# Minibinder design review: bacterial ribonuclease P protein component

The target is the protein component of bacterial ribonuclease P.

Target sequence: MLPRRHRLSLRKDADAIYREGKRIQGKYFAIIVADQKEKSNTKIAVVVSRKVAKLAVERNRLRRRATQAIRLHLNELENGYNIICTAGKASGNASFDQLHESILNDLKNTGVVMEK

Starting binder sequence: MKRELKAIFEKDGQTYKIIMTLFKEDGFDQALLQLENLNTGDGVDIQFPVDGFEEYTKEDREELMNSIIPFMIRLIQ

Structure prediction before any mutation:
Amino acid sequence: MLPRRHRLSLRKDADAIYREGKRIQGKYFAIIVADQKEKSNTKIAVVVSRKVAKLAVERNRLRRRATQAIRLHLNELENGYNIICTAGKASGNASFDQLHESILNDLKNTGVVMEK
Amino acid sequence: MKRELKAIFEKDGQTYKIIMTLFKEDGFDQALLQLENLNTGDGVDIQFPVDGFEEYTKEDREELMNSIIPFMIRLIQ
Repeated sequence: MLPRRHRLSLRKDADAIYREGKRIQGKYFAIIVADQKEKSNTKIAVVVSRKVAKLAVERNRLRRRATQAIRLHLNELENGYNIICTAGKASGNASFDQLHESILNDLKNTGVVMEK
Repeated sequence: MKRELKAIFEKDGQTYKIIMTLFKEDGFDQALLQLENLNTGDGVDIQFPVDGFEEYTKEDREELMNSIIPFMIRLIQ
């Protein structure tokens, strides 16, 4: 689970993010990135398509694994973004290392990762 | 503690099933929503923080679930 300051609530902002966000398609994830109205910690939500697995327990497992992969890079992200990461069909058979490597690359391609 | 709400509804000629589960995870209140289009098998699961779900009435739970449905339908289009 991500720290509270990095958890995106889909209750209030989801429509605006979906409508206005920049989309990047990766191997396992579709990522939507939107600027926050008031800059604060970047907030992320993980969404899982039913195409990933028929069983809810498996989709929950994948959501937690993808979340953990993102967690490893939280201190590398620029502030001020709302991010929705949707796990697609291909992610259902992916190892943690595959998810981790892919999501880091996807985040870099969105421009939210700090450059050194 | 868990609270669960289920519904089946029709929109734009399609039949959907939604399940919302409110629960505490790692000390924080969460909503898990699972939407399925029963005609196509398409669907999506989302989870996000809520606050104070133990104080929600039945009407509060229904309002929350209904407010997120349009967004979830767009995710599976």

Every structure and binding effect described here is a computational prediction, not a measurement.

## Design 1: p.Leu75Tyr

Leu75, in the binder's helix, rests against target Tyr18. Replacing it with tyrosine is predicted to weaken binding greatly relative to the starting sequence, which remains the reference, the best design so far. The variant cannot be placed reliably on the target, so contacts offer no explanation, though the larger, more polar ring may fit poorly.

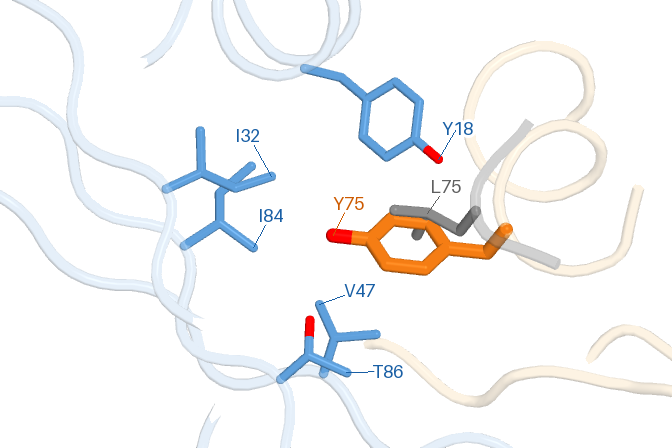
The p.Leu75Tyr site, with the old side chain in gray, the new one in orange, and target Tyr18, Ile32, Val47, Ile84 and Thr86 in blue. Dashes in these pictures mark polar contacts in a single prediction; the text follows the consensus of the predictions, so the two can differ.

## Design 2: p.Asp45Arg

Asp45, on binder strand 4, pairs its backbone with target Val48 and forms a salt bridge with target Arg59. The arginine variant underperforms badly in silico. No dependable bound structure emerges, plausibly because a positive charge would now face Arg59 and nearby target arginines.

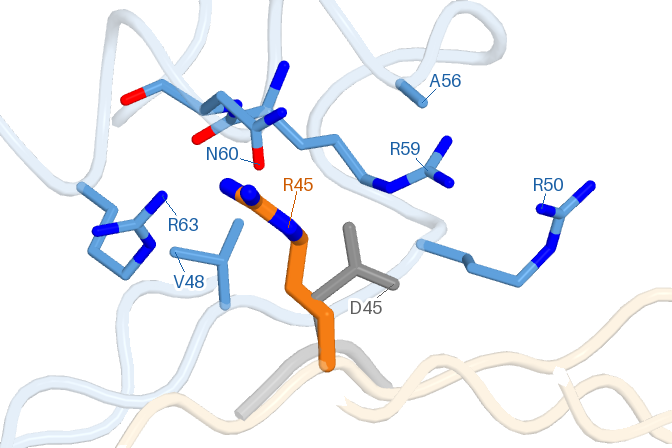
The p.Asp45Arg variant laid onto the reference pose, near target Val48, Arg50, Arg59 and Arg63.

## Design 3: p.Arg74Tyr

The binder's helical Arg74 makes a salt bridge with target Asp15 and meets target Tyr18 through packing and a backbone hydrogen bond. The predicted effect of tyrosine is strongly positive, and this design becomes the reference. Tyr74 keeps only the packing against Tyr18. Elsewhere, binder Val44 gains contact with target Val47, while binder Phe48 loses target Arg11. An aromatic neighbor probably suits Tyr18 better than a flexible, charged chain does.

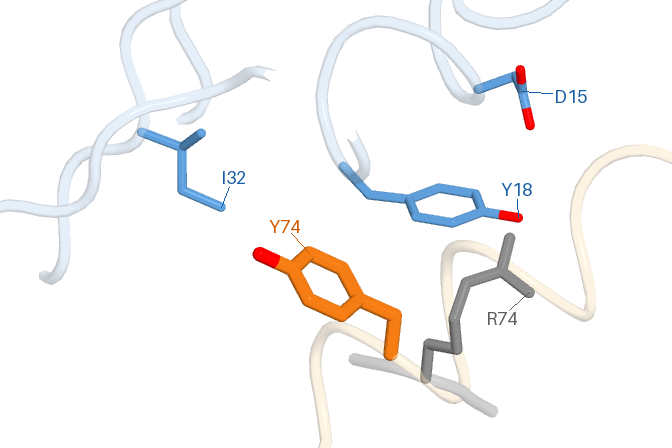
The p.Arg74Tyr site with target Asp15, Tyr18 and Ile32.

## Design 4: p.Gly43Leu

Gly43, on binder strand 4, shares a backbone hydrogen bond with target Arg50. Leucine here is predicted to weaken binding sharply. The variant's placement is uncertain, but a bulky side chain may obstruct the close approach that backbone pairing requires.

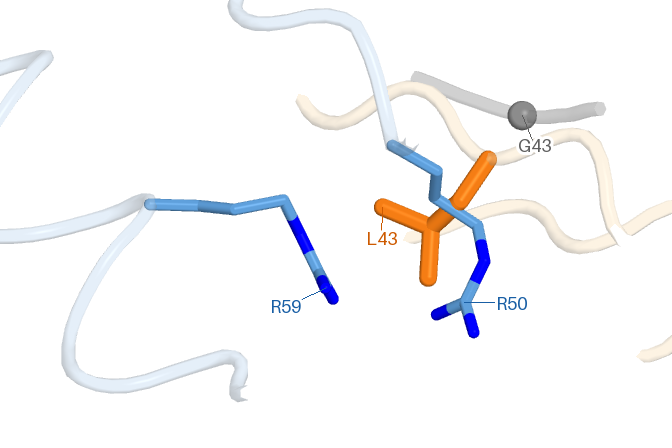
The p.Gly43Leu variant superimposed on the reference pose, beside target Arg50 and Arg59.

## Design 5: p.Tyr74Lys

Lysine replaces binder Tyr74, which leans on target Tyr18. The design underperforms the reference by a wide margin in silico. Lys74 recovers the contacts arginine had, including the salt bridge to target Asp15 and the backbone hydrogen bond to Tyr18. These polar interactions apparently cannot substitute for the ring, perhaps because an exposed salt bridge must compete with water.

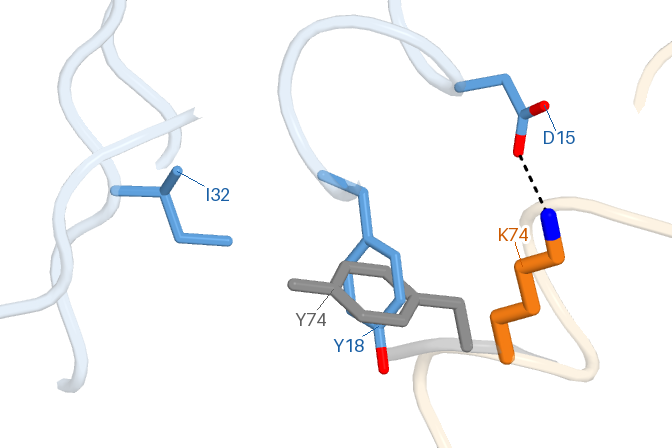
The p.Tyr74Lys site with target Asp15, Tyr18 and Ile32.

## Design 6: p.Leu64Thr

Leu64, in the binder's helix, lies against target Arg11. Threonine has a negative predicted effect. Thr64 still touches Arg11 and even adds a hydrogen bond to it, so the cost may lie within the binder: threonine is less hydrophobic than leucine, and its beta-branched side chain is less suited to a helix.

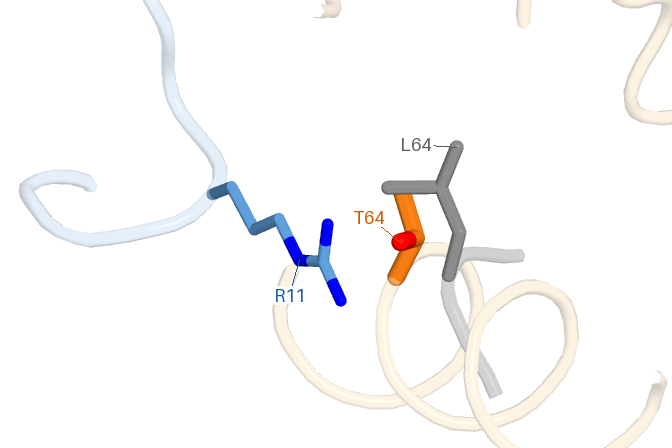
The p.Leu64Thr site beside target Arg11.

## Design 7: p.Glu36Asp

Glu36, on binder strand 3, packs against target Arg50 and pairs with its charge. Shortening it to aspartate is predicted to weaken binding. Both interactions survive, binder Pro49 gains a backbone hydrogen bond to target Ser9, and binder Tyr74 reaches target Ile32. The contacts do not account for the loss, although a shorter chain might meet Arg50 at a poorer angle.

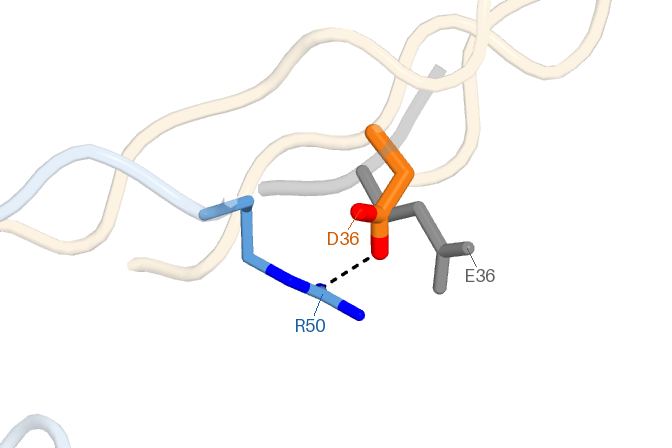
The p.Glu36Asp site beside target Arg50.

## Design 8: p.Asp45Trp

Tryptophan replaces binder Asp45, the backbone partner of target Val48 and charge partner of target Arg59. The predicted effect is strongly negative. Trp45 preserves the backbone pairing and lies against target Ala56 and Arg59, but the salt bridge is gone. Binder Glu25 also loses target Met1, while new contacts form with target Ser9, Arg50 and Lys51. Together with the arginine result, this suggests that position 45 needs its negative charge.

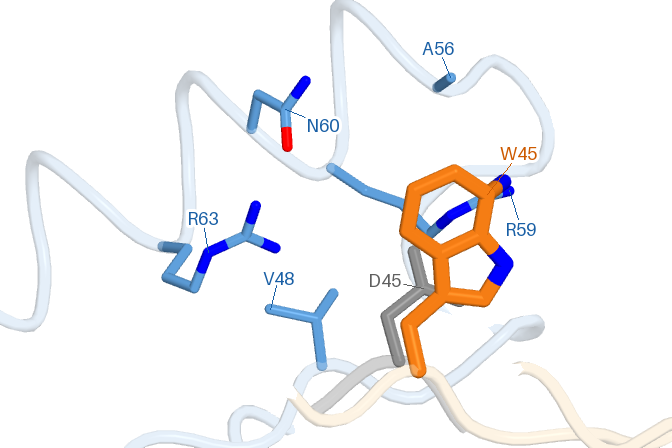
The p.Asp45Trp site among target Val48, Ala56, Arg59, Asn60 and Arg63.

## Design 9: p.Gln30Asp

Gln30, on binder strand 3, only grazes target Met1 and Arg7. Aspartate is predicted to strengthen binding and joins Tyr74 in the reference. Asp30 forms a salt bridge with Arg7, so the gain likely comes from presenting an acid to the target's basic N-terminal segment.

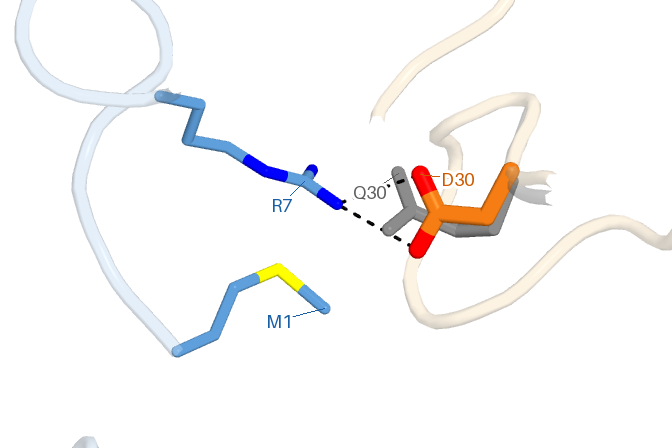
The p.Gln30Asp site with target Met1 and Arg7.

## Design 10: p.Gly41Asp

Gly41, on binder strand 4, makes marginal contact with target Arg50. With aspartate, predicted binding is essentially unchanged, and the mutation is not kept. Asp41 likewise only brushes Arg50, suggesting that an added acid does little unless it is positioned to engage a partner.

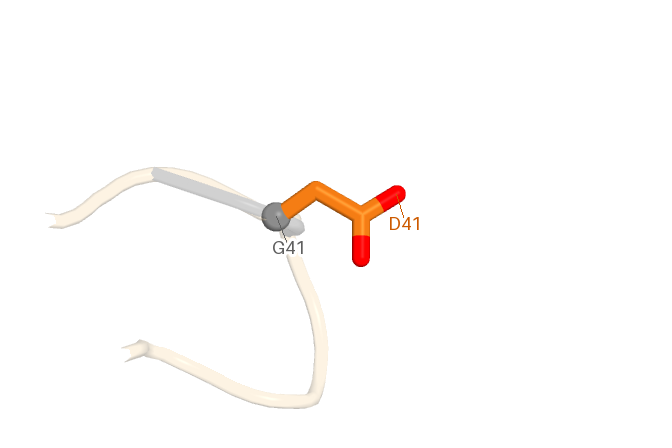
The p.Gly41Asp site, with no target residue near enough to draw.

## Design 11: p.Tyr56Phe

Tyr56, in a binder loop, hydrogen-bonds to target Arg11. Removing its hydroxyl has a neutral predicted effect, so the reference stands. Phe56 has no lasting target contact, and Arg11 loses binder Leu64 while gaining binder Asp51, Phe53 and Asp60. These new partners may compensate for the missing hydrogen bond.

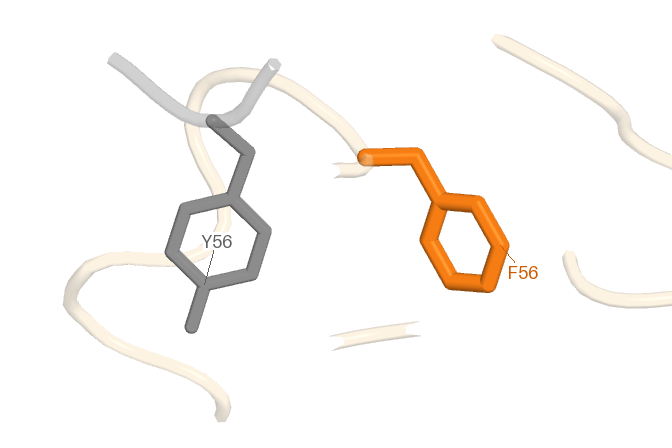
The p.Tyr56Phe site, with the old binder laid onto the new pose and no target residue close enough to show.

## Design 12: p.Glu36Gln + p.Tyr56Phe

This design alters binder Glu36, which forms a salt bridge with target Arg50, and binder Tyr56, which hydrogen-bonds to target Arg11. It outperforms the reference in silico, and both mutations are carried forward.

Gln36 stays against Arg50 without the salt bridge, and Phe56 makes no consistent target contact. Binder Asp26 gains a salt bridge to target Arg7, and binder Ile46 and Val50 reach target Ala45 and Arg11, respectively. Binder Pro49 loses target Leu8, and binder Leu64 loses Arg11. Because p.Tyr56Phe alone is neutral, the gain probably comes from glutamine or from the combination. Given the aspartate result, length may matter more than charge at position 36.

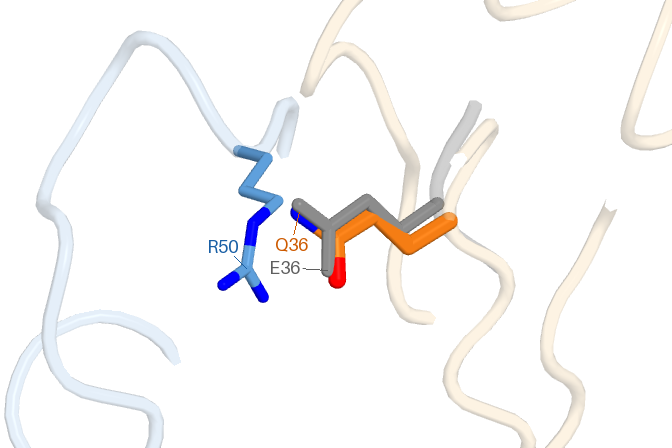
The p.Glu36Gln site beside target Arg50.

## Design 13: p.Tyr74Trp

Binder Tyr74, the neighbor of target Tyr18, becomes a larger aromatic residue. The predicted effect is negative. Trp74 touches both Tyr18 and target Ile32, and polar contacts appear at target Arg7 and Arg50. However, binder Val50, Asp51 and Glu63 lose interactions with the target loop at Arg11 and Lys12. The extra bulk may shift the binder enough to loosen its hold on that loop.

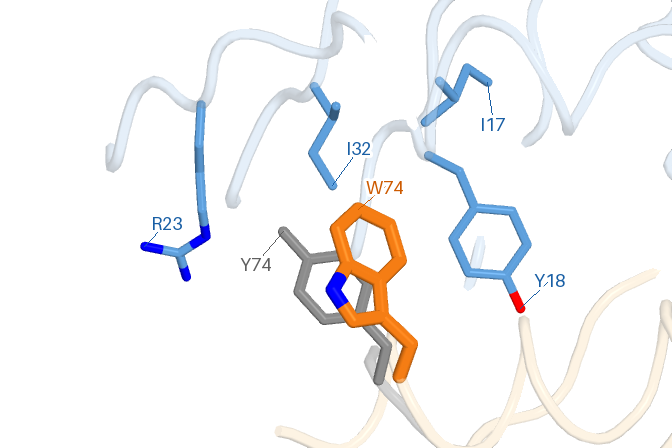
The p.Tyr74Trp site with target Ile17, Tyr18, Arg23 and Ile32.

## Design 14: p.Leu64Thr

In the current reference, the binder's helical Leu64 has no persistent target contact. Threonine is predicted to weaken binding greatly in this setting. Thr64 touches target Arg11, and although other contacts form, binder Asp26, Ile46 and Phe48 lose target Arg7, Ala45 and Ser9, respectively. Losses in both backgrounds suggest that leucine supports the binder's own structure whether or not it reaches the target.

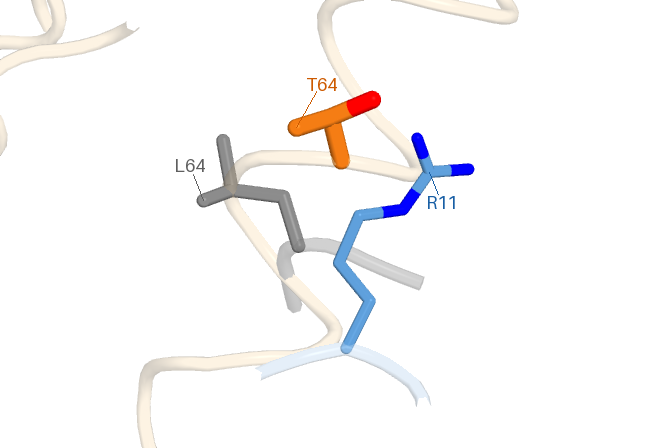
The p.Leu64Thr site near target Arg11, with the old binder laid onto the new pose.

## Design 15: p.Lys17Ser + p.Tyr74Lys

Lys17, on binder strand 2, has no regular partner on the target, while binder Tyr74 rests on target Tyr18. The double mutant underperforms severely in silico. Ser17 is similarly unengaged, and Lys74 touches Tyr18 and forms a salt bridge with target Asp15. Among other shifts, binder Val50 and Asp60 lose target Arg11. Since p.Tyr74Lys alone is very costly in an earlier background, it is the likelier cause, but serine's share is unknown.

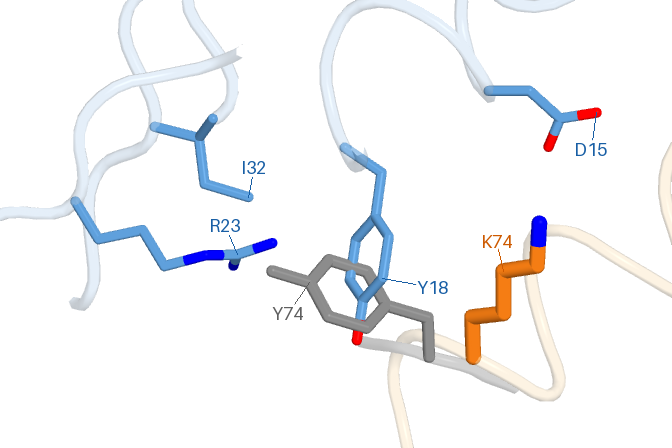
The p.Tyr74Lys site with target Asp15, Tyr18, Arg23 and Ile32.

## Design 16: p.Met65Arg

Met65, in the binder's helix, does not consistently touch the target. Arginine leaves predicted binding about the same and is not adopted. Arg65 finds no stable target partner either, which probably explains the tolerance.

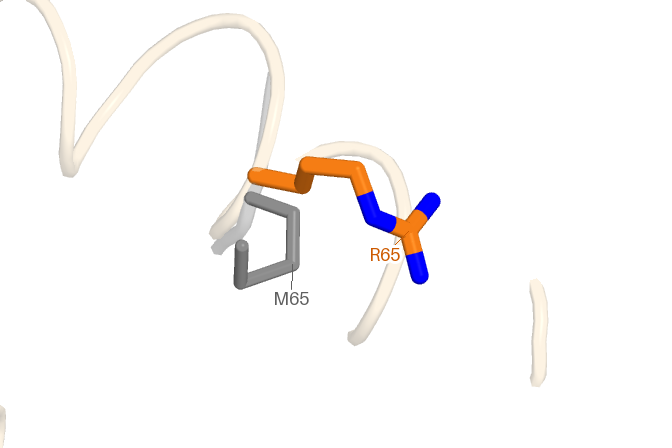
The p.Met65Arg site, with no target residue within drawing distance.

## The resulting design: p.Gln30Asp + p.Glu36Gln + p.Tyr56Phe + p.Arg74Tyr

Design 12 is the best overall. It far outperforms the starting binder in silico, and its interface is predicted with confidence.

Final binder sequence: MKRELKAIFEKDGQTYKIIMTLFKEDGFDDALLQLQNLNTGDGVDIQFPVDGFEEFTKEDREELMNSIIPFMIYLIQ

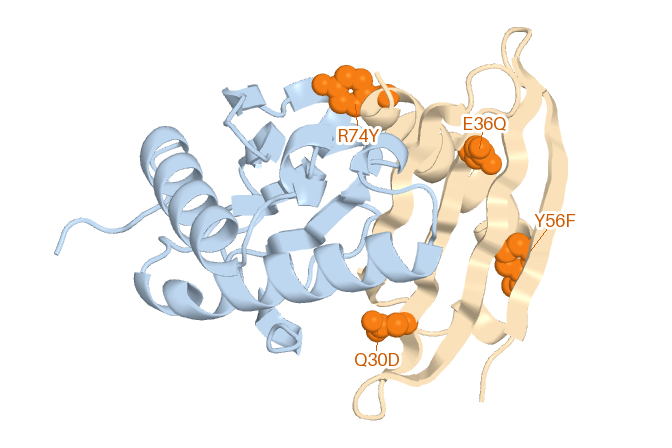
The whole final complex, with the target in pale blue, the binder in pale orange and the side chains that differ from the start as orange spheres.

## What this target wants from a binder

The predictions favor a binder strand that pairs with the target's backbone, with Gly43 opposite target Arg50 and Asp45 opposite target Val48. Position 43 appears to need a small residue, and position 45 an acid for target Arg59.

Hydrophobic packing adjoins this strand. In the modelled complex, binder Ile46, Phe48, Ile68 and Phe71 gather around target Leu10, although none of them is tested by mutation. Leucine is favored over tyrosine at binder position 75, which ends up against target Val47 and Ile84. At binder position 74, tyrosine against target Tyr18 gives the largest predicted gain.

The target's basic residues appear to reward well-placed acids. Aspartate is favored at binder position 30, where it pairs with target Arg7 when introduced and with target Arg4 in the final model. An acid at binder position 41 adds nothing evident, and position 36 does best with neutral glutamine, tested only alongside binder Phe56.

On the binder, the predictions argue against leucine at 43, arginine or tryptophan at 45, aspartate at 36, threonine in place of Leu64, basic residues or tryptophan at 74, and tyrosine at 75. They also caution against choosing a mutation just because it adds a contact, since several designs gain a hydrogen bond or salt bridge and are still predicted to bind more weakly.